Nanobody design against a PaaI family thioesterase

The site on this PaaI family thioesterase from Paracoccaceae poses a mixed chemical problem. Its strands expose aromatic and aliphatic side chains beside charged ones, so a binder has to cover a greasy surface while accommodating groups that are costly to take out of water. All structures and outcomes described here came from computation, and none was checked in the laboratory.

Target sequence: MTLATPPVTPPAPTPDMRGFGDYVGTRTIAIRPNWGLVELDLDAWHLNGIPTVHGGVLLTLLDHACGAALTHGSDKALGRAAVTLSLNASFVRGVTGGKIFGIGTCVKRGRSIAFCDAQVEDETGRLIAKASGSFKMMK

Starting nanobody: EVQLVESGGGQVETGGSLRLSCQASGSLSRMFELAWFRQRPGKEREFVATIFALPGSPTYGSSVKGRFTISRDNAKSTVYLQMNSLKPEDTAVYYCYALTRLSESWGQGTQVTVSS

This is the structural model for those sequences.
Amino acid sequence: MTLATPPVTPPAPTPDMRGFGDYVGTRTIAIRPNWGLVELDLDAWHLNGIPTVHGGVLLTLLDHACGAALTHGSDKALGRAAVTLSLNASFVRGVTGGKIFGIGTCVKRGRSIAFCDAQVEDETGRLIAKASGSFKMMK
Amino acid sequence: EVQLVESGGGQVETGGSLRLSCQASGSLSRMFELAWFRQRPGKEREFVATIFALPGSPTYGSSVKGRFTISRDNAKSTVYLQMNSLKPEDTAVYYCYALTRLSESWGQGTQVTVSS
Repeated sequence: MTLATPPVTPPAPTPDMRGFGDYVGTRTIAIRPNWGLVELDLDAWHLNGIPTVHGGVLLTLLDHACGAALTHGSDKALGRAAVTLSLNASFVRGVTGGKIFGIGTCVKRGRSIAFCDAQVEDETGRLIAKASGSFKMMK
Repeated sequence: EVQLVESGGGQVETGGSLRLSCQASGSLSRMFELAWFRQRPGKEREFVATIFALPGSPTYGSSVKGRFTISRDNAKSTVYLQMNSLKPEDTAVYYCYALTRLSESWGQGTQVTVSS
């Protein structure tokens, strides 16, 4: 699989850390019941050749935001509470730098399957991307 | 950087109602989260209710669910806490809280006292 190429070899993830998310640089800011906030400081290696932020980077941030929205009240660390079954995204606006925010909302939490919405905004609140998805809740 | 000013606190008898207000110095729609917390005598500050910028259900602490309602008026940059069926254990200083893209902010607090 194609991954972003960081300038240095990243450290191995710990058992409670997100390996790929750390690689991209996405960070959790807040976890609340059915809601999560994550962020990413954009760097040049997050961009495609146009340039604008790579769609895969946006998908990573959207997925992380959904996971954050599912984590409150779990004994499990973020990234271990649920696994992605589907994530459908629309990329609405380009962005080349600065900080972007992923906001996730759990719309419906069933016994084993949850449904989330997420969106990415820039520092001024403009919509960059949005997604909806389904997730398998881990026991 | 965001200024939050609470009002509406006071003394009320058990079973009574109060409405707290929190006026913010900026647009509510640009804040990720607006919330109320409280600190009861001798206790740590605890979560009461939160409302988010995105459409969605507000969330409440278990001890207040069904009795308190959080709402907002974006035109007035104001968030409200309607407190019904008040009990002596609701006696506390109530704090407004905002989470923004830059920082989190707290109000100075407003005292609510519920008498027997």

Numbering is sequential along each chain and follows no antibody scheme.

The first step made two changes to the nanobody, F32W in CDR1 and F52I in CDR2. F32 had rested against the target's W35, L37, F101 and I103, and F52 against its R32 and W35. Predicted binding was far weaker, and the pair was dropped. The variant could not be placed reliably on the target. Tryptophan may have been too bulky, or isoleucine a poor substitute for a ring, but the two effects could not be separated.

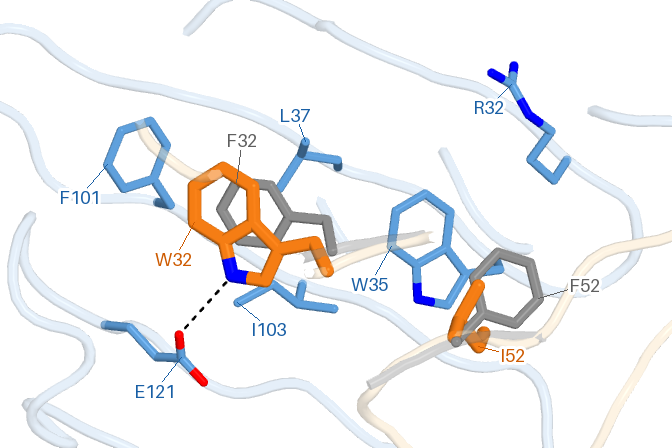
F32W and F52I beside target R32, W35, L37, F101, I103 and E121, with old side chains gray, new ones orange and target residues blue. Here and below, any dashes link polar atoms that lie close in one sampled model; some don't hold up in repeat predictions, and the text doesn't count them.

Next came L99S in CDR3, replacing a leucine that touched target L37. The calculation strongly disfavored it, so leucine stayed. No dependable binding geometry emerged; serine was probably too small and polar to cover that hydrophobic side chain.

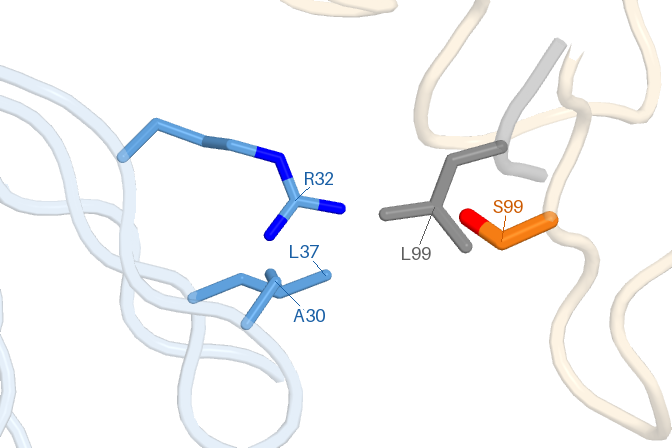
L99S with target A30, R32 and L37.

E33Y altered a CDR1 glutamate that lay against target R32 and formed a salt bridge with it. This variant was predicted to bind much more weakly and was set aside. Its placement was uncertain, plausibly because tyrosine offered the arginine no opposite charge.

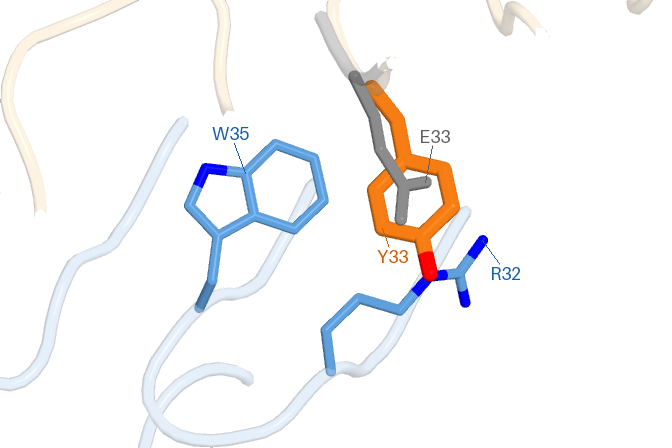
E33Y laid onto the earlier design's pose, near target R32 and W35.

In CDR2, L54H replaced a leucine in contact with target I103 and Q119. It outperformed the starting sequence in silico and became the working design. Histidine kept only the I103 contact. A more polar residue may have suited the edge of the hydrophobic patch, but the contacts alone did not explain the gain.

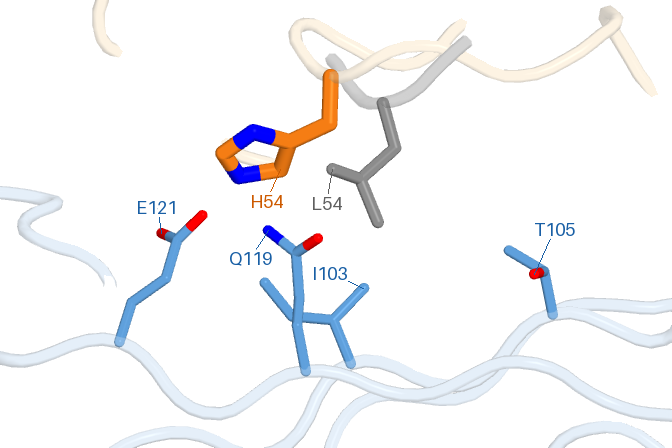
L54H with target I103, T105, Q119 and E121.

E33I returned to the glutamate, still paired with target R32. The change was expected to reduce affinity sharply and was not kept. Again the complex had no trustworthy arrangement. With both an aromatic and an aliphatic replacement faring badly, the lost charge was the likeliest cause.

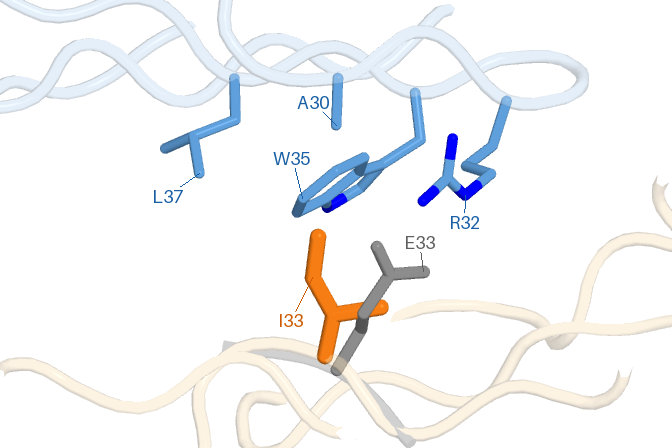
E33I superimposed on the earlier design's pose, with target A30, R32, W35 and L37.

The following step combined H54I and P55G. The histidine had touched target I103, while the proline had no lasting partner. Predicted binding was stronger, and both changes entered the working design. The nanobody shifted, with I54 meeting target I103 and Q119 and forming a backbone hydrogen bond to W35, while G55 just grazed target W35 and T105. Trading rigid proline for flexible glycine may have let the loop settle into that bond, though neither change could be credited alone.

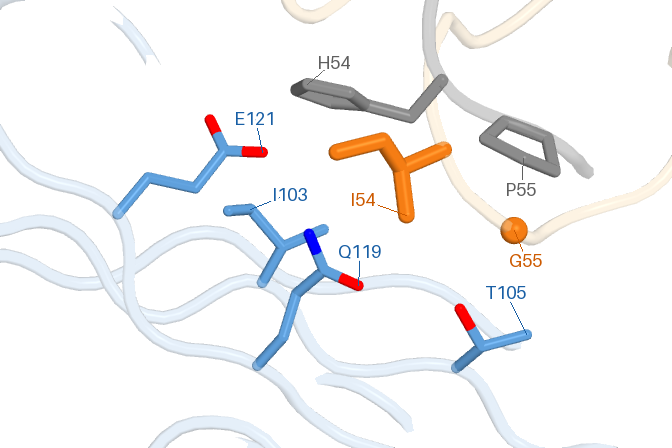
H54I and P55G with target I103, T105, Q119 and E121.

F52P removed the phenyl ring that leaned on target R32 and W35. The variant underperformed in silico, and phenylalanine was retained. Proline reached W35 but not R32, and the nanobody moved: its E33 gained contact with target W35, F47 with target P33 and R101 with target G125, while I54 lost target I103. The new contacts apparently did not make up for those lost.

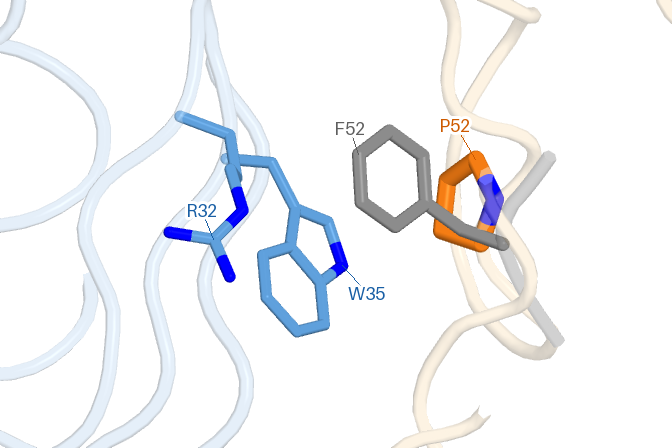
F52P with target R32 and W35.

S103G changed a CDR3 serine that made no consistent contact with the target. The calculation favored it, and it joined the working design. Glycine made no regular contact either, so the interface offered no explanation, although an effect on loop shape was possible.

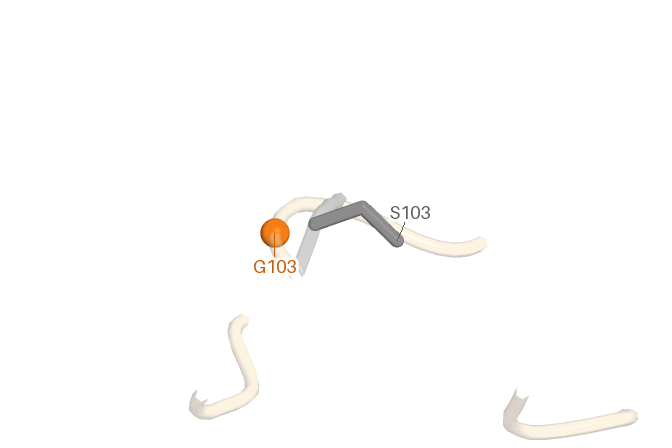
S103G, with no target residue near enough to be drawn.

F52P was then tried in the nanobody carrying G103, where F52 still met target R32 and W35. Predicted binding was far weaker, and the working design stood. Proline again touched only W35, while nanobody T59 picked up target P33. The repeat suggested that covering the arginine mattered, though proline could also have strained the backbone.

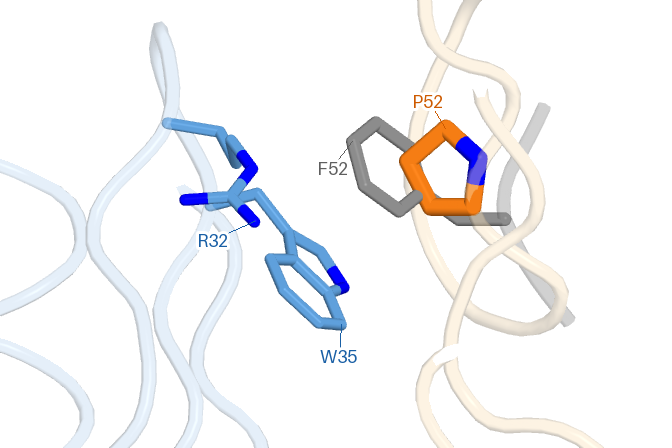
F52P beside the target's R32 and W35.

I54Y replaced an isoleucine that by now contacted target Q119 and held its backbone hydrogen bond to W35. Predicted binding was essentially unchanged, so isoleucine stayed. Tyrosine preserved both interactions and also reached target I103 and A118. A backbone bond requires no particular side chain, which may explain the tolerance, but the extra contacts brought no evident benefit.

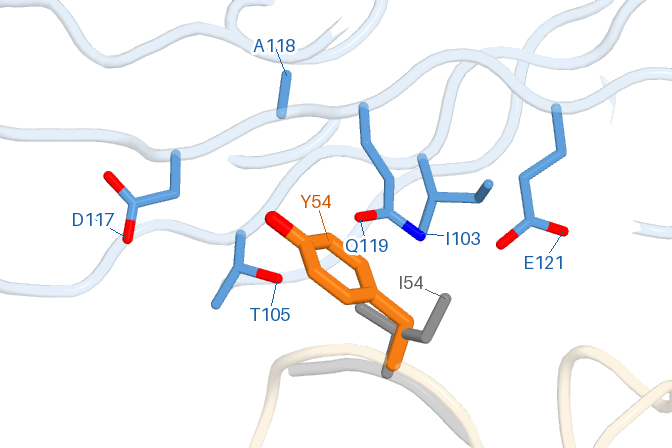
I54Y with target I103, T105, D117, A118, Q119 and E121.

L28I in CDR1 and S57L in CDR2 were made together, at positions without a persistent target partner. The pair performed about as well as the working design in silico and was not adopted. Neither new side chain engaged the target, which probably accounted for the result.

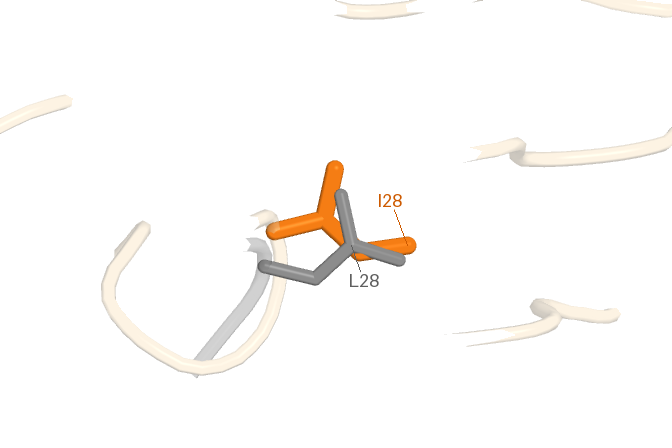
L28I, with no target residue within drawing distance.

F52A cut the side chain lying against target R32 and W35 back to a methyl group. It was heavily disfavored by the calculation and discarded. Alanine retained W35 but lost R32, and nanobody T59 met target P33. Since alanine lacks proline's backbone constraints, this pointed to the missing ring as a cause in its own right.

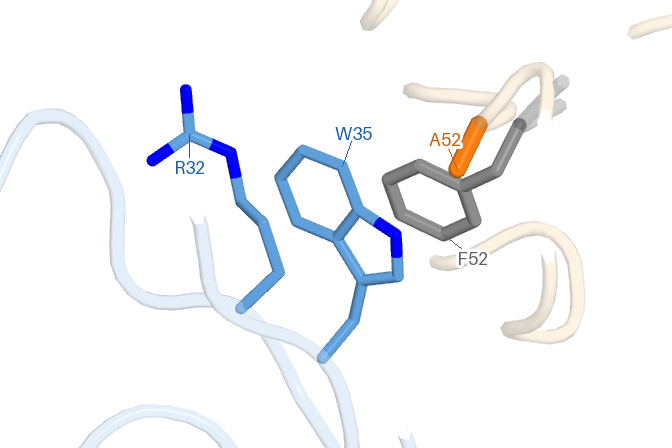
F52A with target R32 and W35.

F52L put a branched aliphatic group in place of the same ring, beside target R32 and W35. The variant was predicted to bind more weakly, and F52 remained. Leucine also touched only W35. Its hydrophobic bulk may have made the penalty smaller than alanine's, but it lacked the flat aromatic face that can lie against an arginine.

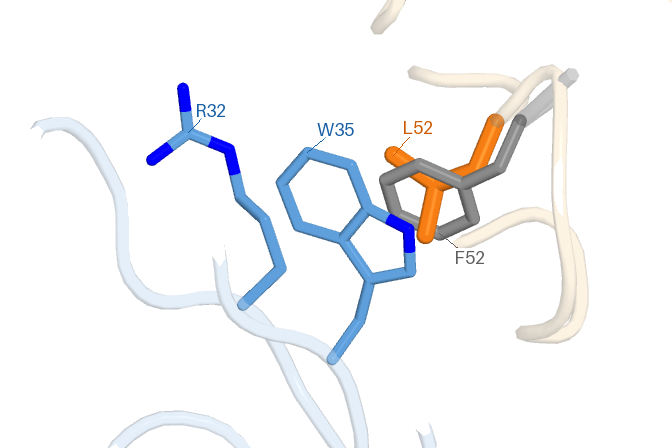
F52L with target R32 and W35.

S57L was then made alone, at a serine that had no stable contact with the target. The calculation showed no clear preference, and serine was kept. Leucine found no partner either, consistent with a position outside the interface.

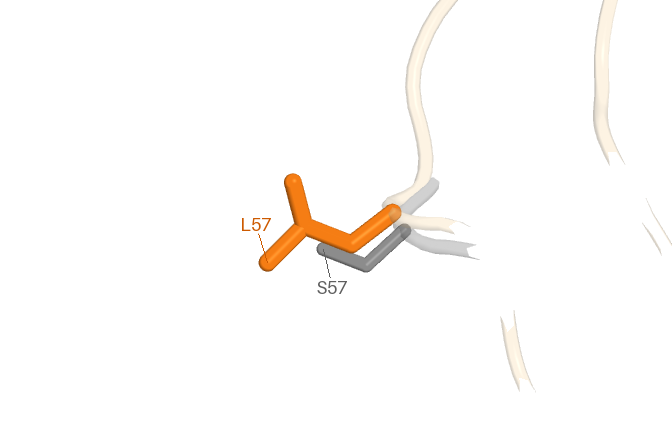
S57L, with no target residue close enough to show.

L99K placed a positive charge where the nanobody's leucine met target L37. The change was expected to reduce affinity greatly and was rejected. Lysine reached target I29, A30 and L37, and nanobody T59 gained target P33, but the new charge sat close to target R32. Repulsion probably outweighed the broader contact.

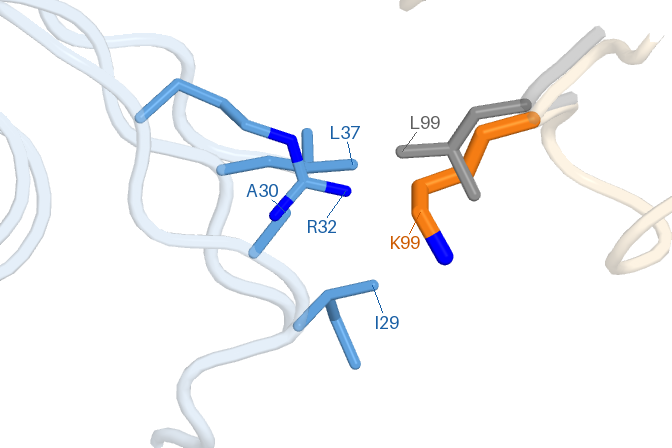
L99K with target I29, A30, R32 and L37.

The best design overall carried L54I, P55G and S103G. It was predicted to bind far more tightly than the starting nanobody, with moderate confidence in the modelled interface.

Final nanobody: EVQLVESGGGQVETGGSLRLSCQASGSLSRMFELAWFRQRPGKEREFVATIFAIGGSPTYGSSVKGRFTISRDNAKSTVYLQMNSLKPEDTAVYYCYALTRLGESWGQGTQVTVSS

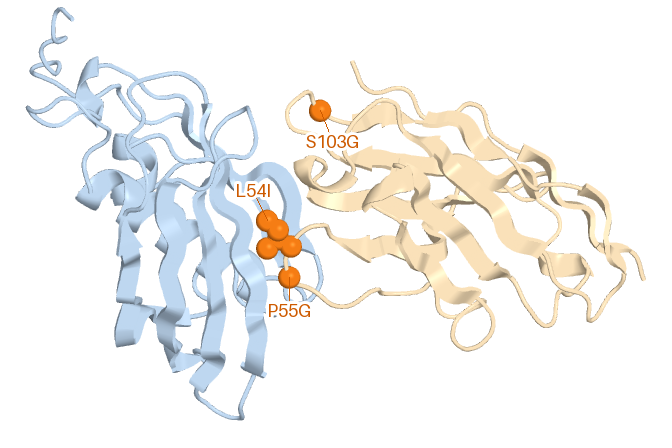
The whole final complex, with the target pale blue, the nanobody pale orange and side chains that differ from the start as orange spheres.

For this target, the predictions favored a hydrophobic center flanked by complementary charges. Nanobody F32 covered target W35, L37, F101 and I103, although it was never varied alone. Position 99 did best with a nonpolar leucine against target L37. Target R32 was best served by an acid at nanobody position 33 and an aromatic ring at 52, which also met target W35. Nanobody R101, never varied, formed a salt bridge with target E121, touched F101 and E123, and hydrogen-bonded to the D122 backbone.

Around that core, the calculations favored isoleucine or tyrosine at nanobody position 54 alongside glycine at 55, with a backbone hydrogen bond to target W35, and also glycine at nanobody position 103. The changes tried at 28 and 57 mattered little. The predictions argued against removing the charge of E33, replacing the ring of F52 with a nonaromatic side chain, or making position 99 small and polar or positively charged.